The target is the Retrotrans gag domain-containing protein of Abeliophyllum distichum.

Target sequence: MGARTRSTPKERLISIKQGRTETLRSYMDRFSKRIVEVDKISDDAALMAVLSGLRTRTRFWWSVHEDGPATYQDFLVRAKKHIGAEEATSDQENDRPDRKDSTKGKEKDLKN

Starting nanobody, numbered sequentially along the chain: EVQLVESGGGLVQAGGSLRLSCVASGITRNSFMMAWYRQPPGNERDWVATILRKITMSADSVKGRFTVSRDNAKNTLYLQMNSLEPEDTATYYCWDYRGQIWGQGTLVTVSS

This is the structural model for those sequences.
């Protein structure tokens, strides 16, 4: 008699969580890989699942909870824009040749 | 002052119906995504159903029997439970994704 697990494909997708230091790009890449494993997932289910795993209390998380996306495709568009902004800001804040005399160590940890 | 208060649990015979309520306040006001979970005696907390605005998704074990809904004007989430089975016996919890909080729970006992 096989025991019913609570890990149906849909439930496994809902359990994917963005890590504490994981970028939005990395989370979206992992989520996108897993979603292809779920046969015939609806837009609604994909949207609920991707939202449930976002790292909380980030700027992106607040923007999504203030004005929630209407569809999974809307979410993807917003995520791409936010990733672009994050990466542009990160590039501006990263160490540069003109900073080589600084004694302060540079760290790429992402904290929100 | 973020609170979720569940109510409506009780003892019901198999085949019966119950409607649970969860009143939200504070930061959970106007939250666009909320969920019901349940914890059977001696077991882990299991996902039951999620509502995102008007879109709903339910665990396979309750599909067709349980309906999640809400009244945004009252900041109240509902779970209509029909055709109850003894396996539905659990403490039912409301979860708000914006507030990242649980309610205190309401006990449902289904007798045969």
């Amino acid at each position: 008699m096989g025991a019913r697990t609570r890990s149906t494909p849909k439930e496994r997708l809902i359990s994917i969580k963005q890590g504490r230091t994981e970028t939005l790009r990395s989370y979206m890449d992992r989520f996108s890989k897993r979603i292809v494993e779920v046969d015939k997932i609806s837009d609604d289910a994909a949207l609920m699942a991707v939202l449930s795993g976002l790292r909380t209390r980030t700027r992106f998380w607040w923007s999504v909870h203030e004005d929630g996306p209407a569809t999974y495709q809307d979410f993807l568009v917003r995520a791409k824009k936010h990733i672009g902004a994050e990466e542009a800001t990160s590039d501006q804040e990263n160490d540069r040749p003109d900073r080589k005399d600084s004694t302060k160590g540079k760290e790429k940890d992402l904290k929100n | 002052e973020v609170q979720l208060v569940e109510s409506g649990g009780g003892l019901v015979q198999a085949g019966g119906s119950l409607r649970l309520s969860c009143v939200a306040s504070g930061i959970t006001r106007n939250s666009f995504m909320m969920a019901w979970y349940r914890q059977p005696p001696g077991n882990e907390r299991d996902w039951v159903a999620t509502i995102l605005r008007k879109i709903t998704m339910s665990a396979d074990s309750v599909k067709g029997r349980f309906t999640v809904s809400r009244d945004n004007a009252k900041n109240t989430l509902y779970l209509q439970m029909n055709s109850l089975e003894p396996e539905d016996t659990a403490t039912y919890y409301c979860w708000d994704y914006r507030g990242q909080i649980w309610g205190q729970g309401t006990l449902v006992t289904v007798s045969s």

Every structure and outcome described here was computed, and none was measured.

## Variant 1: Y97D

The starting design served as the first reference. Its Y97, in CDR3, rested against target S52 and was replaced with aspartate. Computed binding went down. D97 touched target H65 instead, while binder R98 lost its packing against that histidine. A small, charged side chain was probably a poor substitute for an aromatic ring here.

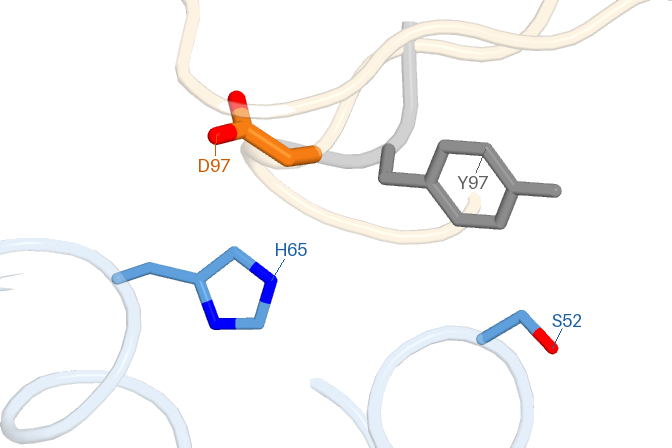
Y97D near target S52 and H65, with the old side chain in gray, the new one in orange and target residues in blue. These views use one predicted model apiece and draw its polar contacts as dashes; the discussion ignores those that don't recur across predictions.

## Variant 2: I27L and A59K

Binder I27, in CDR1, had no lasting contact with the target, and A59, in CDR2, only grazed target E11. The pair of replacements left predicted binding essentially unchanged, and neither was kept. L27 also made no lasting contact. K59 lay against E11 but formed no salt bridge, despite their opposite charges.

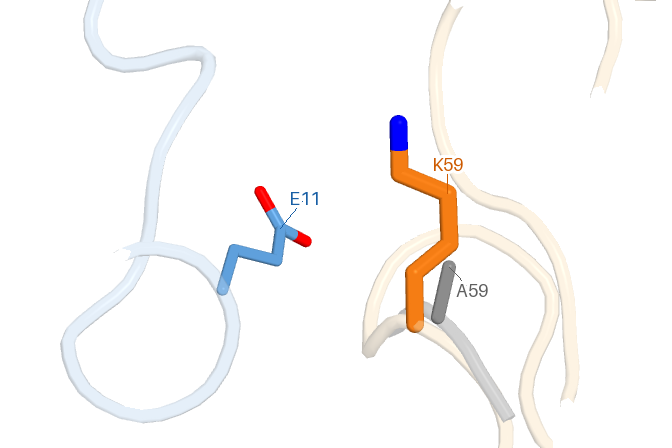
A59K beside target E11.

## Variant 3: S58Y and R98F

In CDR2, S58 hydrogen-bonded through its backbone to target K10. In CDR3, R98 touched target H65 and formed a salt bridge with E66. Replacing both gave a predicted loss. Y58 retained the backbone bond, and F98 met target W61, W62 and H65, but the salt bridge was gone and binder F32 lost target G68. The new aromatic contacts may not have made up for this, although either replacement could have been responsible.

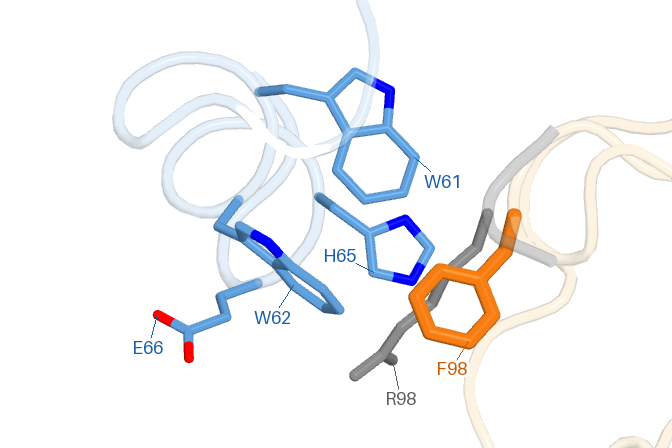
R98F with target W61, W62, H65 and E66.

## Variant 4: R98P

Binder R98, the partner of target H65 and E66, was next changed alone, to proline. This variant underperformed in silico. P98 only brushed target W61 and H65. Binder R29 gained a hydrogen bond to H65, but binder F32 and W47 lost their packing against target G68 and K10, respectively. Proline lacks arginine's reach and charge and restricts the backbone, any of which could have mattered.

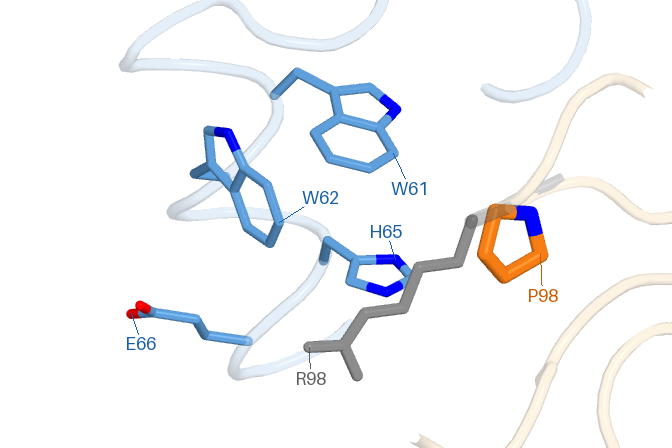
R98P with target W61, W62, H65 and E66.

## Variant 5: S58Y

Here tyrosine alone replaced binder S58, whose backbone bonded to target K10. The change was predicted to destabilize the complex. The bond persisted and the ring found no partner, so the contacts do not explain the result. It did suggest that S58Y had contributed to the loss in variant 3.

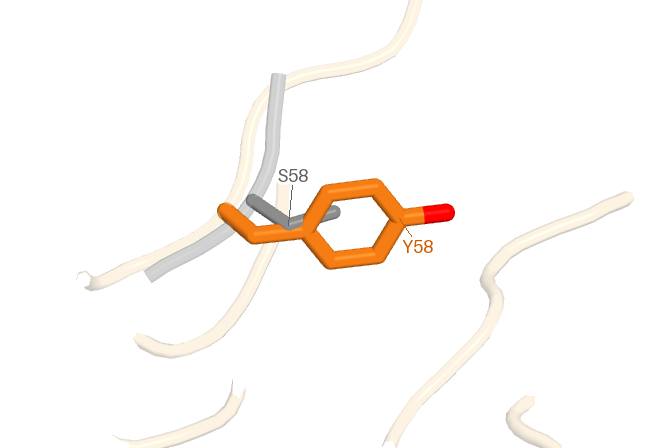
S58Y, with no target residue close enough to be drawn.

## Variant 6: I27L and Q100Y

The replacement of binder I27, which had no steady partner, was paired with one at Q100, a CDR3 residue lying against target T56. Predicted binding fell. The nanobody shifted its pose, and Y100 met target R57 while L27 remained unengaged. The ring may have been hard to accommodate in the original pose, though its effect was not isolated.

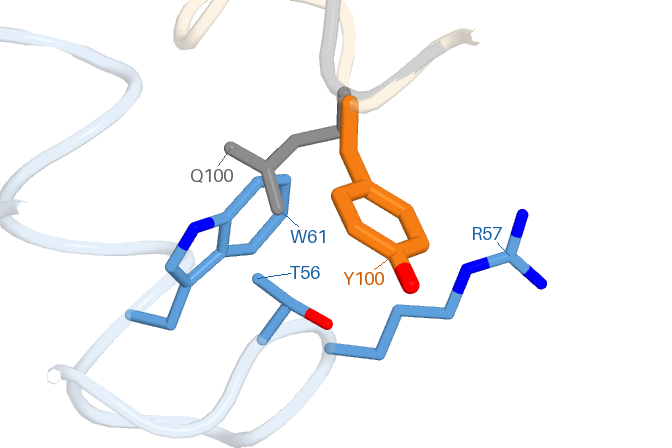
Q100Y near target T56, R57 and W61, with the old binder laid onto the new pose.

## Variant 7: Y97W

Binder Y97, still resting against target S52, was enlarged to tryptophan. The result was a predicted gain, and this variant became the reference. W97 nestled against target L51, W61, V64 and H65 and hydrogen-bonded to the backbone of L51, although binder M57 lost target I14. The indole probably suited this largely hydrophobic patch because it combines a broad nonpolar face with an NH donor.

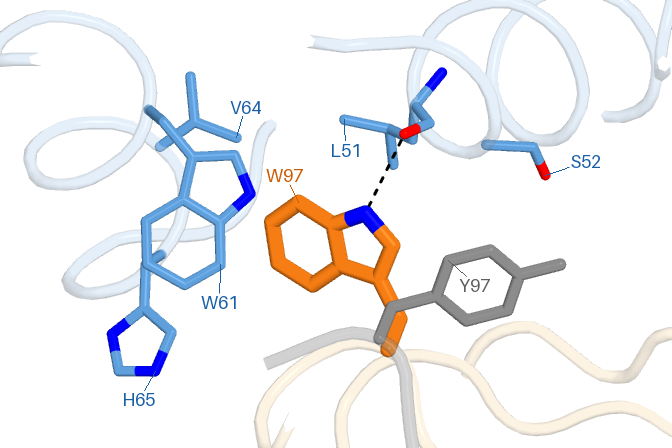
Y97W among target L51, S52, W61, V64 and H65.

## Variant 8: F32R and I55Y

In the new reference, F32 of CDR1 covered target L51, G68 and P69, and I55 of CDR2 touched target D44 and M48. With both replaced, computed binding dropped sharply. The nanobody could not be placed reliably, so no new contacts could be read. A charge on the nonpolar surface under position 32 or excess bulk at 55 might have been the cause.

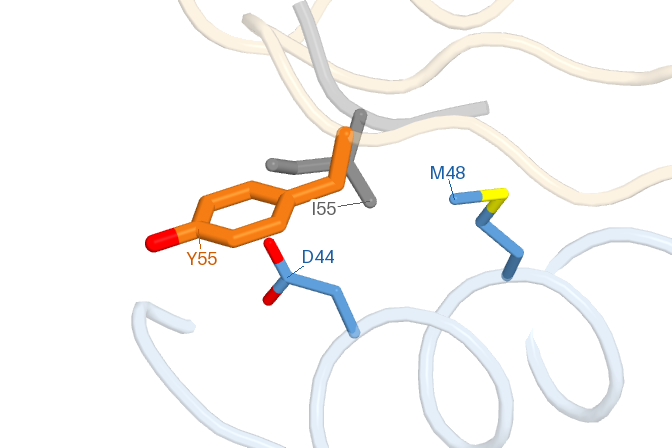
I55Y with target D44 and M48.

## Variant 9: M33I and R98Y

Binder M33, in CDR1, spanned target M48 and L51, while R98 now touched target H65 and bonded to it through the backbone. The double replacement brought a large predicted loss. I33 reached only L51, and Y98 stayed against H65 without the hydrogen bond. Both the shorter reach of branched isoleucine and the missing bond may have counted.

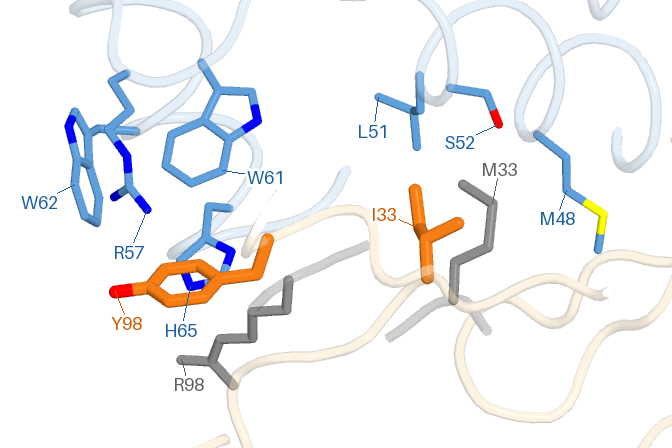
R98Y and M33I with target M48, L51, W61, W62 and H65.

## Variant 10: W97Y and Q100W

Binder W97, seated among target L51, W61, V64 and H65, reverted to tyrosine, and Q100, against target T56 and W61, became tryptophan. The variant underperformed in silico by a wide margin. Y97 hydrogen-bonded to W61 but lacked the V64 contact and the bond to the L51 backbone. W100 touched target K17 and T56, and binder M33 lost target M48. Undoing the earlier gain probably explained at least part of the drop.

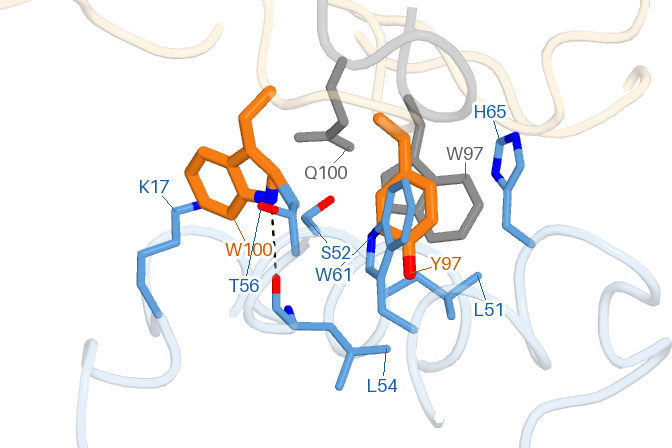
W97Y and Q100W with target K17, L51, T56, W61 and H65.

## Variant 11: F32I and M57L

Binder F32 lay over target L51, G68 and P69, and M57, in CDR2, touched target K10, A45 and M48. Replacing them was predicted to destabilize the complex. L57 preserved methionine's contacts, whereas I32 held no steady contact at all. The loss of the phenyl ring was therefore the likelier cause.

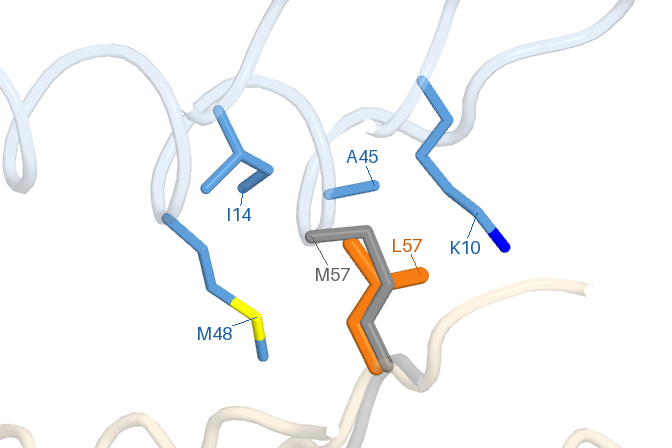
M57L among target K10, I14, A45 and M48.

## Variant 12: M57L and A59R

Leucine again replaced binder M57 beside target K10, A45 and M48, this time with arginine replacing A59, which lay against target E11. Computed binding went up, and both replacements entered the reference. L57 kept the same partners, while R59 added a salt bridge to E11, as lysine had not done in variant 2. That bridge plausibly drove the gain, but neither replacement was tested alone.

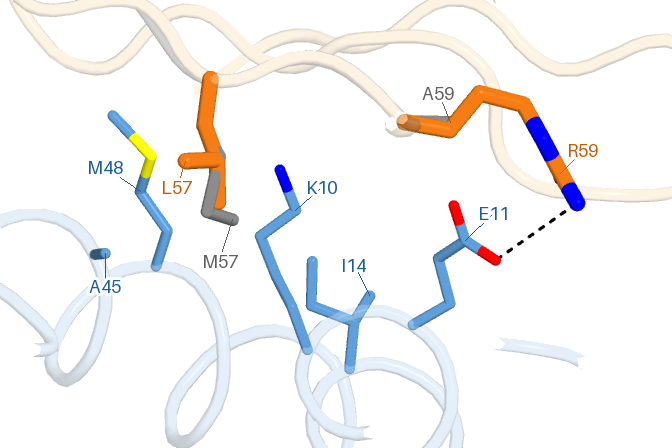
M57L and A59R with target K10, E11, I14, A45 and M48.

## Variant 13: L57Y

The newly installed binder L57, in contact with target K10, A45 and M48, was changed to tyrosine. A large predicted loss followed. Y57 hydrogen-bonded to target D44 and the A45 backbone, and binder W47 gained target M48. However, Y57 no longer touched K10, binder I55 lost M48, and binder F32 lost target P69. The ring was probably too bulky for this site and disturbed packing elsewhere, outweighing its new bonds.

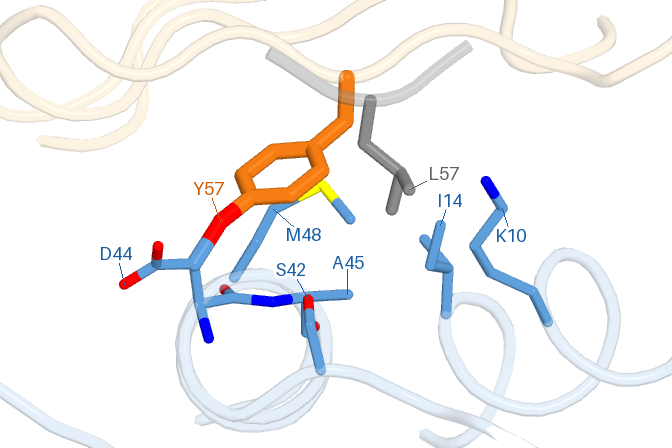
L57Y with target K10, D44, A45 and M48.

## Variant 14: I55S and S58L

Binder I55 sat against target D44 and M48, and S58 made its backbone bond to target K10. The variant replacing both outperformed the reference in silico and took its place. S55 gave up M48 but hydrogen-bonded to D44, and L58 kept the bond to K10. A hydroxyl likely suits an acidic neighbor better than a hydrocarbon does, although leucine's share of the gain is unknown.

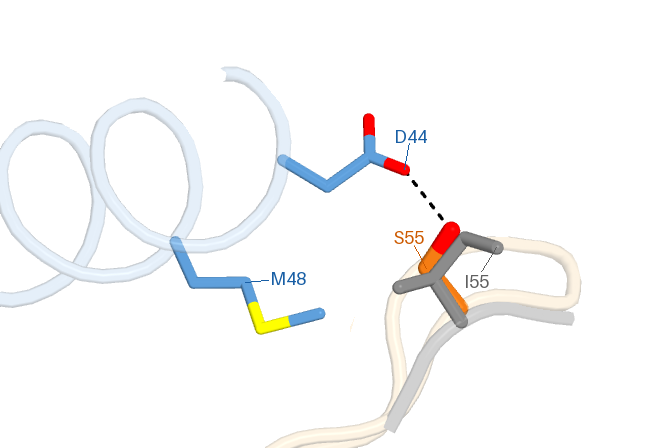
I55S beside target D44 and M48.

## Variant 15: L57I and R59Y

These replacements removed binder L57 from target K10, A45 and M48, and binder R59 from its salt bridge with target E11. Computed binding went down steeply. I57 kept leucine's partners and added target D44, and binder W47 gained M48. Y59 offered E11 only a neutral hydrogen bond. Losing the charge pair was the most evident explanation, though isoleucine's different branching may also have hurt.

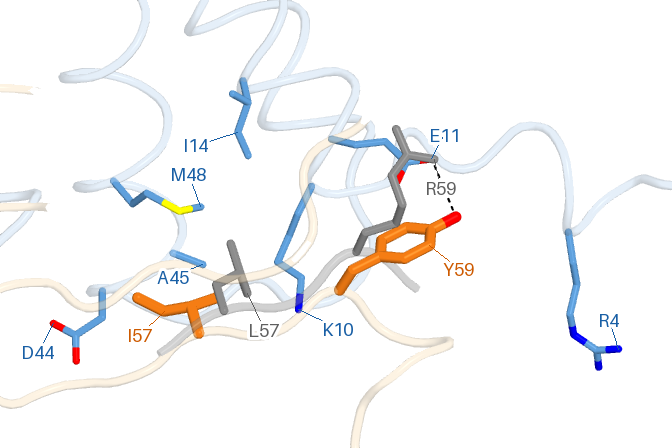
L57I and R59Y with target K10, E11, D44, A45 and M48.

## Variant 16: L52G and S55D

In CDR2, L52 leaned against target L47 and M48, and S55 hydrogen-bonded to target D44. Replacing the two produced a predicted loss, so the reference stood. G52 made only glancing contact. D55 bonded to target S42, and it joined binder R53 and K54 in backbone bonds with D44. Binder L57 gained target I14, but binder F32 lost target G68 and P69, and binder W47 lost target E11. The new bonds apparently could not offset the lost packing, and placing an acid beside D44 may have added a penalty.

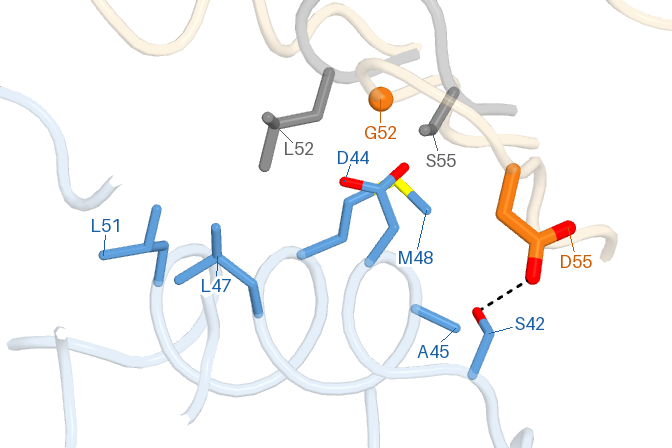
S55D and L52G with target S42, D44, L47 and M48.

## The final design

The best design was variant 14, carrying I55S, M57L, S58L, A59R and Y97W. It far outperformed the starting nanobody in silico, and its interface was predicted with confidence.

Final sequence: EVQLVESGGGLVQAGGSLRLSCVASGITRNSFMMAWYRQPPGNERDWVATILRKSTLLRDSVKGRFTVSRDNAKNTLYLQMNSLEPEDTATYYCWDWRGQIWGQGTLVTVSS

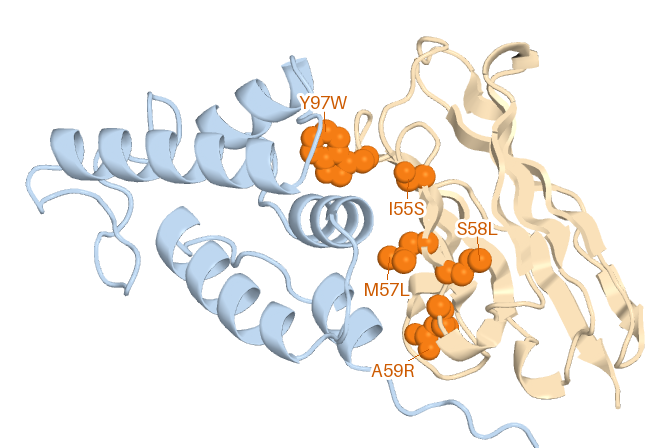
The whole final complex, with the target in pale blue, the binder in pale orange and the side chains that differ from the start as orange spheres.

## What the predictions favor

The predictions favor hydrophobic cover for the target's helical surface around M48 and L51. The clearest case is tryptophan at binder position 97, which reaches target L51, W61, V64 and H65 and bonds to the L51 backbone. Binder F32, M33 and L52 extend that cover, and every variant replacing one of them lost ground, though always with a second change present. Position 57 appears to need a moderately sized nonpolar side chain, such as leucine or methionine, against target K10, A45 and M48.

Around this core, the predictions favor matched polar partners: arginine at binder 59 for target E11 and serine at 55 for target D44, each introduced as part of a pair. Binder R98 against target H65 and Q100 against target T56 and W61 are best retained. The unvaried binder W47, R53 and D60 also support the modelled interface, through packing with target K10, E11 and I14, bonds to the G68 and P69 backbone, and a salt bridge with K10, respectively.

The predictions argue against aspartate at binder 97, proline at 98 and tyrosine at 57 or 58. On weaker evidence from paired replacements, they also disfavor aromatic rings at 55, 59, 98 and 100, and an acid next to target D44. Extra hydrogen bonds did not rescue variants that gave up established packing.